# Editing a nanobody against a bacterial DUF1971 domain-containing protein

Sequence of the target, a DUF1971 domain-containing protein: MNSLPDHVQQYSTSPVFTEETVPKGLLKNHNTKSGVWGLICVSEGELEYTIEDKEVHILNPNKKGVVEPEIKHHIKPLGSVSFYIKFFK

Sequence of the starting nanobody, numbered consecutively along the chain: QVQLQESGGGLVQAGGSLRLSCAASGNIDDDIVLGWYRQAPGKEREFVAGIYLTATKNADSVKGRFTISRDNAKNTVYLQMNSLKPEDTAVYYCAAFDPSEFHQYWGQGTQVTVSS

The two are predicted to dock like this:
């Protein structure tokens, strides 16, 4: 998982989601927009973050998920979780 | 692409009511998370209410006073604000999170001012 480039700046953030409120589209493979980076921030619990067939990461309050532009990815709650996404360009 | 346009803001006396509307256009499907946020001067933008499919959620500060609803035929989201307080004064933003694009859309905002 690559780190955020030094030159991108946050321009938006998602709602806070839980295992009960996460929209179905995040649970299936989907792509990020061209030129847009995401940062998955877990406030409580654990979240499985899968980058296509290459990498699987367990996210928690101490480990954020970097989402590169145009990558195919999805998430899966691992029990009770609270998380949100920051967007950078 | 999703575009959002708020309306219905204005000046109202404390204890009064307003209904905000948000017209959504573009690639709208039923997996989009819609909501209302607000930002008072010098403060961070804060969540007010959200709707996903038929499920709704309100911030604790507006629970029992504000109601979010959706008219699918008009692609419009409403925020019914009752028992307004001066503390509710803010710019109110309509927001849409599109999980298929992994993207958050914002409207330009509408001013709500509650006079004492």
């Amino acid at each position: 998982m690559n780190s955020l480039p030094d030159h991108v700046q946050q321009y938006s953030t998602s709602p806070v989601f839980t295992e009960e409120t996460v929209p179905k589209g995040l649970l299936k493979n989907h792509n990020t927009k061209s030129g847009v980076w995401g940062l998955i921030c877990v406030s409580e619990g654990e979240l499985e973050y899968t980058i296509e067939d290459k990498e699987v990461h367990i996210l928690n309050p101490n480990k954020k998920g970097v989402v590169e532009p145009e990558i195919k990815h999805h998430i899966k709650p691992l029990g009770s979780v609270s998380f949100y996404i920051k967007f950078f360009k | 692409q999703v575009q959002l346009q708020e309306s219905g803001g204005g000046l109202v006396q404390a204890g009064g009511s307003l209904r905000l509307s948000c017209a959504a256009s573009g690639n709208i499907d039923d997996d989009i998370v819609l909501g209302w946020y607000r930002q008072a001067p010098g403060k961070e933008r804060e969540f007010v209410a959200g709707i996903y499919l038929t499920a709704t959620k309100n911030a604790d500060s507006v629970k029992g006073r504000f109601t979010i609803s959706r008219d699918n035929a008009k692609n419009t989201v409403y925020l019914q604000m009752n028992s307004l307080k001066p503390e509710d004064t803010a710019v109110y933003y309509c927001a849409a999170f599109d999980p298929s694009e992994f993207h958050q859309y914002w409207g330009q905002g509408t001013q709500v001012t509650v006079s004492s």

All structures and changes in binding described here came from prediction, not from measurement.

## P99K

The edit placed lysine at position 99 of the binder's CDR3 loop, where proline had rested against target P23, G25 and L26. Once it was introduced, the predicted interaction weakened, and the starting sequence remained the working design. The variant could not be placed reliably on the target. A long, charged chain may have been a poor substitute for a compact ring on this largely nonpolar patch.

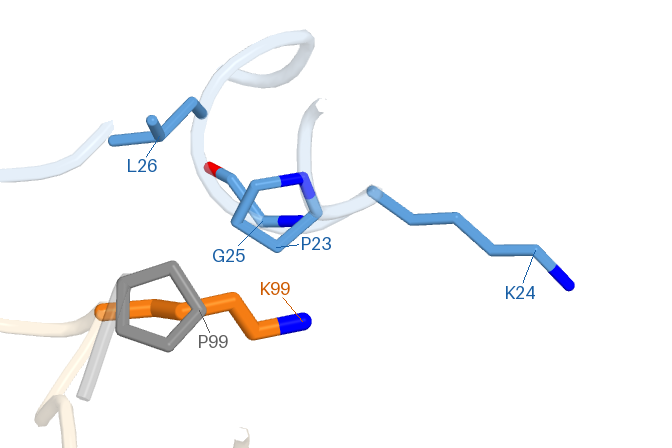
P99K laid onto the earlier pose, with the old side chain gray, the new one orange, and target P23, K24, G25 and L26 blue. Here and below, any dashes link polar atoms that lie close in one sampled model; the description keeps to bonds found in a majority of the models.

## F102D

Aspartate replaced CDR3 residue F102, whose ring had touched target L26, H30, T32, V67, H73, I85 and F87. This variant was predicted to bind far more tightly and became the working design.

D102 stayed against target F87 and formed hydrogen bonds to target H30 and, through the backbone, Y11. Elsewhere, binder A55 and K57 reached target E20 and T18, while binder F97, P99 and E101 stopped packing against target L26, G25 and K33, respectively. The new hydrogen bonds and adjusted fit apparently outweighed the loss of a broad hydrophobic contact.

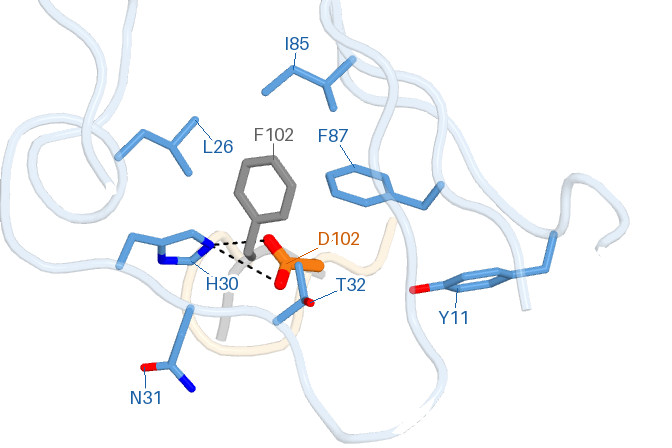
F102D with target Y11, L26, H30, T32, I85 and F87.

## F97I

Binder F97, also in CDR3, had lain against target S14, P15, F17 and F87 before it was exchanged for isoleucine. The expected effect on affinity was strongly detrimental, so F97 was retained. No dependable binding orientation emerged. Isoleucine is hydrophobic but shorter and branched, which suggested that the site needed the reach or flat face of a ring as well.

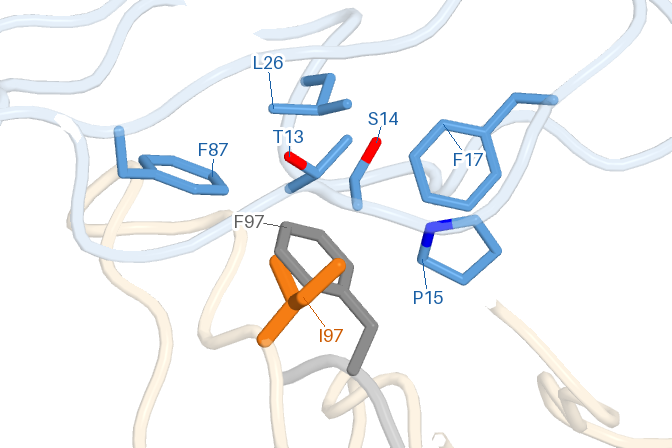
F97I beside target S14, P15, F17 and F87.

## D102E

This edit added a methylene group to binder D102, which had hydrogen-bonded to target Y11 and H30 and touched F87. It was computed to be unfavorable, and the working design kept aspartate. E102 preserved those interactions and also met target T32, so the contacts alone did not explain the decline. The more flexible chain may have been costlier to hold in place.

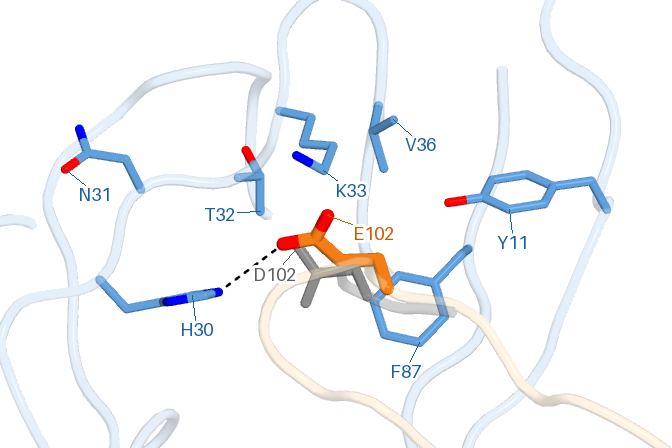
D102E with target Y11, H30, T32 and F87.

## D31F

In the binder's CDR1, phenylalanine replaced D31, which had touched target P23 and K24 and hydrogen-bonded to the backbone of K24 and G25. With this edit the modelled interaction weakened greatly, and it was discarded. The variant had no reliable placement. Backbone NH groups at the start of a helix make good partners for a carboxylate, and a phenyl ring probably left them unsatisfied.

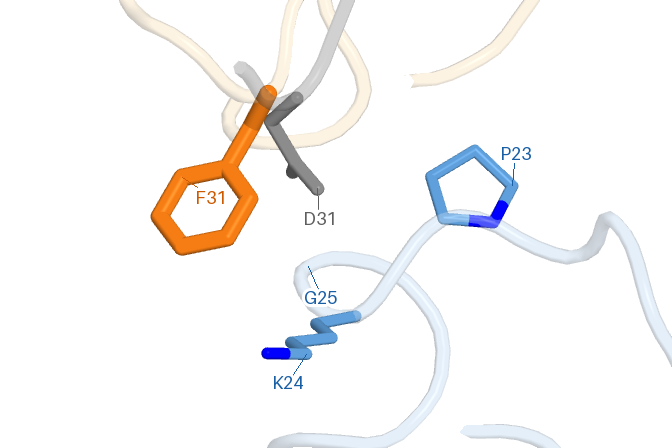
D31F next to target P23, K24 and G25.

## P99Y

Tyrosine was substituted for binder P99, which in the working design contacted target P23 and L26. Predicted binding was far looser, so proline stayed.

Y99 touched both residues and target G25. However, binder D31 lost its contact with target P23 and its hydrogen bond to the K24 backbone, and binder F47 parted from target P15. Together with P99K, this suggested that the position suited a small, rigid residue and that larger ones disturbed the surrounding fit.

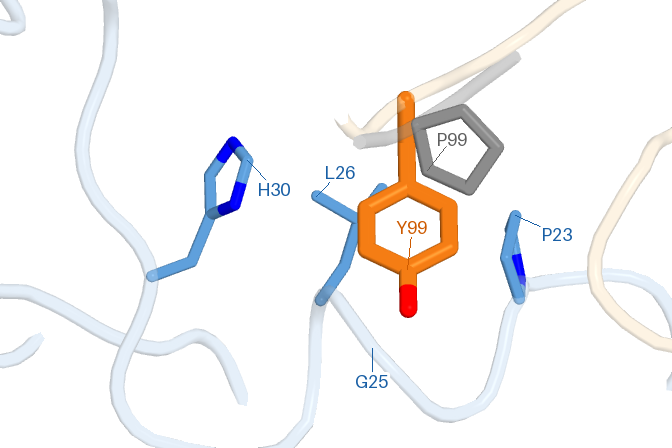
P99Y with target P23, G25, L26 and H30.

## F97N

Asparagine took the place of binder F97, whose ring had met target S14, P15, F17 and F87. The computed effect on affinity was severely detrimental, and the working design stood. No bound arrangement was predicted with confidence. A small polar amide presumably could not cover the nonpolar surface offered by the target's proline and phenylalanines.

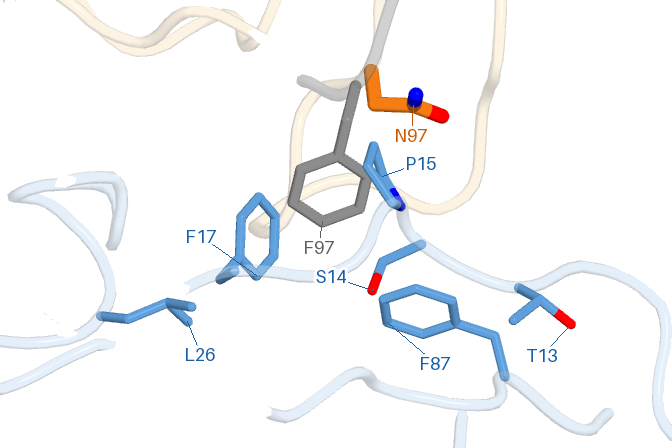
F97N among target S14, P15, F17 and F87.

## F97H

Histidine offered a different ring in place of binder F97 and its contacts with target S14, P15, F17 and F87. The edit was predicted to be unfavorable, though less so than isoleucine or asparagine, and was not kept.

H97 lost target F17 but held the others. Binder D102 traded its hydrogen bond to target H30 for one to the K33 backbone and gained contact with target T32 and V36, while binder E101 lost its salt bridge to target K33. A smaller, more polar ring seemed to replace phenylalanine only in part.

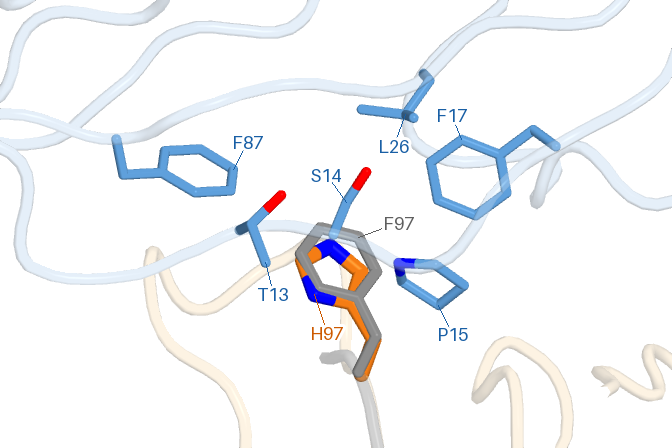
F97H beside target S14, P15, F17 and F87.

## V33T

Threonine replaced binder V33, a CDR1 residue seated against target P15, F17 and P23. After the edit, the predicted interaction persisted at about the same strength, and the working design kept valine. T33 still touched target P15 and F17 but not P23, and the salt bridge from binder E101 to target K33 disappeared. Threonine's valine-like branched shape probably preserved enough of the fit.

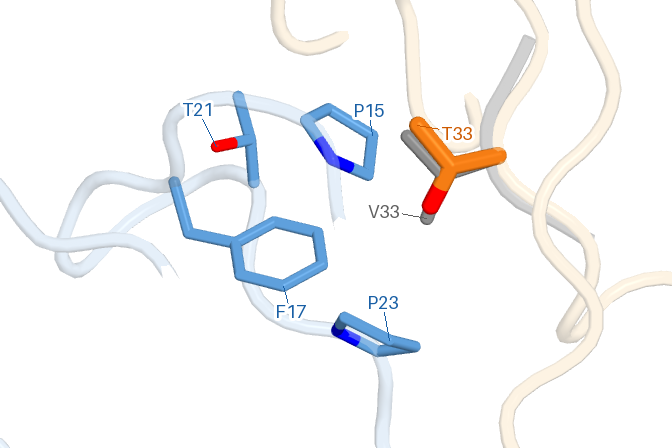
V33T with target P15, F17, T21 and P23.

## Y52S

In CDR2, binder Y52 was shortened to serine. The tyrosine had lain along target T21, V22 and P23 and hydrogen-bonded to the K24 backbone. Predicted binding was on a par with the working design, which remained unchanged. S52 reached only target T21, implying that the tyrosine's extensive contacts had brought little net benefit.

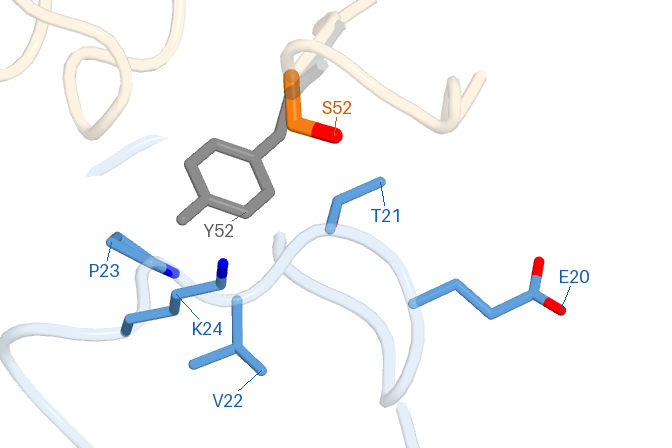
Y52S alongside target T21, V22, P23 and K24.

## V33M

Methionine was introduced at binder V33, which had contacted target P15, F17 and P23. The expected effect on affinity was detrimental, and the edit was dropped. M33 retained target P15 and F17 and exchanged P23 for T21. Since threonine had also lost P23 with little predicted cost, the likelier difficulty was a long, flexible chain in a space suited to a short, branched one.

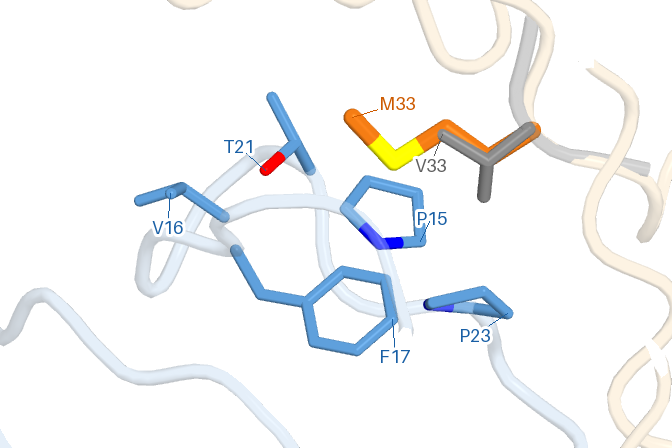
V33M near target P15, F17, T21 and P23.

## F97Q

Glutamine replaced binder F97 opposite its target partners S14, P15, F17 and F87. The edit was modelled as highly unfavorable, so phenylalanine remained. The variant's position on the target was uncertain. Greater length than asparagine evidently did not help, and the series as a whole pointed to a need for a side chain both aromatic and nonpolar.

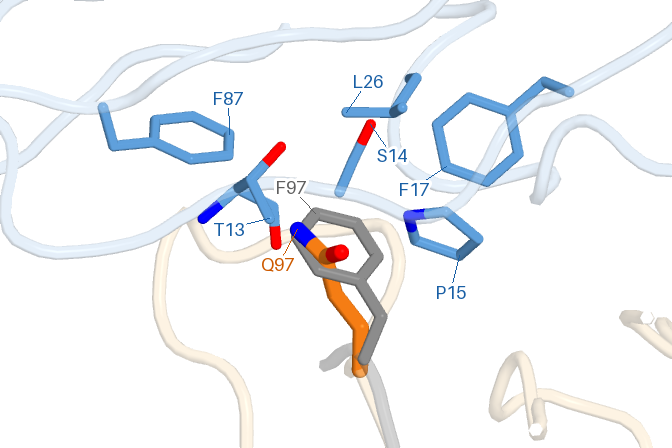
F97Q laid onto the earlier pose, with target S14, P15, F17 and F87.

## I32N

Binder I32, in CDR1, had made no consistent contact with the target and was changed to asparagine. Once the edit was made, the predicted interaction strengthened, and the working design became I32N+F102D.

N32 made no consistent contact either. Binder H103 and Q104 gained contacts with target Y11 and P15, respectively, whereas binder Y37 lost a hydrogen bond to the target S14 backbone and binder F47 left target P15 and V16. The benefit was presumably indirect, perhaps arising from a change in the shape of CDR1.

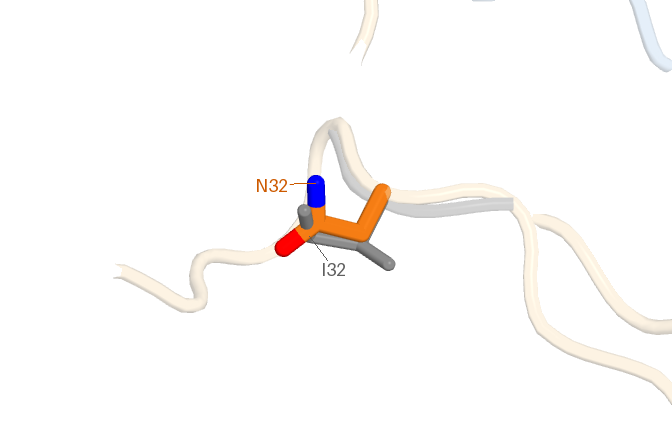
I32N, with no target residue near enough to be drawn.

## D102F

This edit restored phenylalanine at binder position 102, where aspartate had hydrogen-bonded to target Y11 and H30 and touched F87. The variant was predicted to bind far more loosely than the working design and was set aside.

F102 lay against target L26, T32, V67, I85 and F87, and binder F97 gained target P23 and L26. The hydrogen bonds at position 102 vanished, however, as did the backbone hydrogen bond between binder Q104 and target S12. The reversal supported the inference that polar pairing mattered more here than added hydrophobic contact.

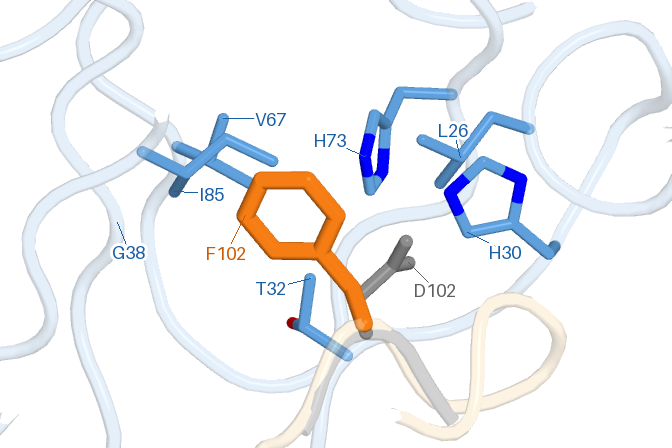
D102F, with the old binder laid onto the new pose beside target L26, H30, T32, V67 and I85.

## N58Y

Tyrosine replaced binder N58, a CDR2 residue without a lasting target contact. The computed effect on affinity was beneficial, and the edit joined the working design. Y58 also lacked a lasting contact, so the interface contacts offered no explanation for the gain.

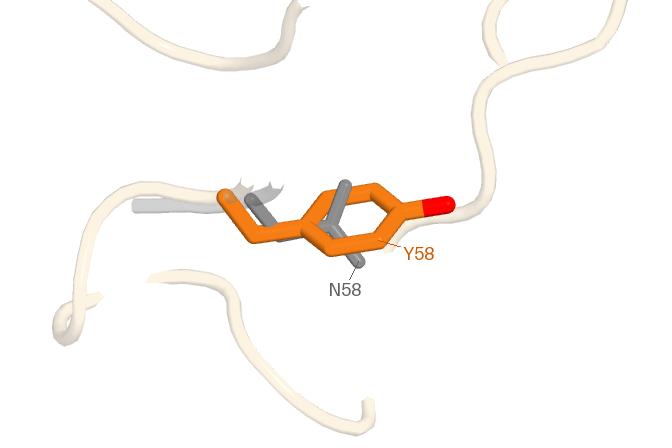
N58Y, with no target residue close enough to appear.

## S100E

Binder S100, in CDR3, had only grazed target K33 and was changed to glutamate. The edit had essentially no predicted effect and was not carried forward. E100 likewise just brushed the lysine, while binder F97 gained contact with target P23. The opposite charges probably met too fleetingly to form a useful salt bridge.

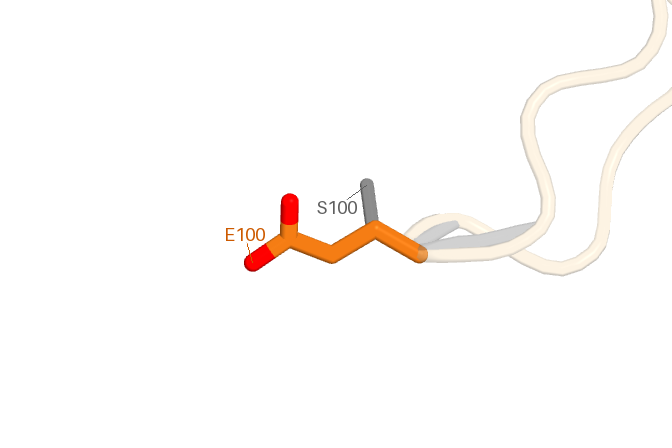
S100E, with no target residue within drawing range.

## I32N+N58Y+F102D

The best design overall combined I32N+N58Y+F102D. It had a confidently modelled interface and was predicted to bind far better than the starting nanobody.

Its sequence: QVQLQESGGGLVQAGGSLRLSCAASGNIDDDNVLGWYRQAPGKEREFVAGIYLTATKYADSVKGRFTISRDNAKNTVYLQMNSLKPEDTAVYYCAAFDPSEDHQYWGQGTQVTVSS

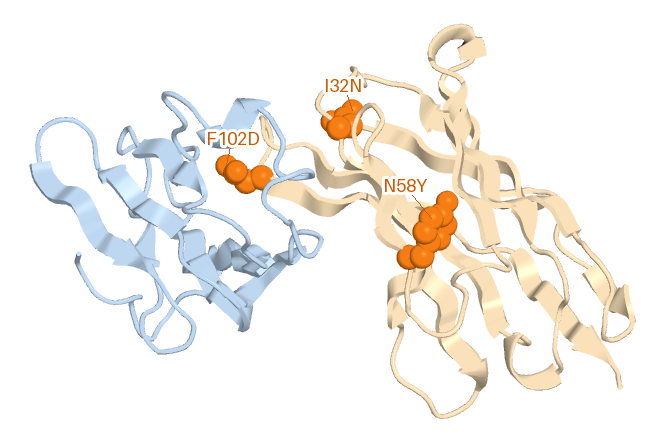
The whole final complex, with the target pale blue, the binder pale orange and the side chains of I32N+N58Y+F102D as orange spheres.

Against this target, the predictions favored a nonpolar aromatic anchor flanked by short acidic residues. The anchor was binder F97, set against target P15, F17 and F87. On one side, binder D31 hydrogen-bonded to the backbone of target K24 and G25. On the other, binder D102 engaged target Y11 and H30. Compact residues completed the fit, with proline at binder position 99 and valine or threonine at 33. Binder N32 and Y58 were favored without steady contacts of their own, while position 52 tolerated serine and position 100 glutamate.

The predictions argued against aliphatic or polar replacements at binder position 97, phenylalanine at 31 or 102, a longer acid at 102, and long or bulky side chains at 33 and 99. They favored side chains matched in size and hydrogen bonding to their site over those that simply touched more of the target.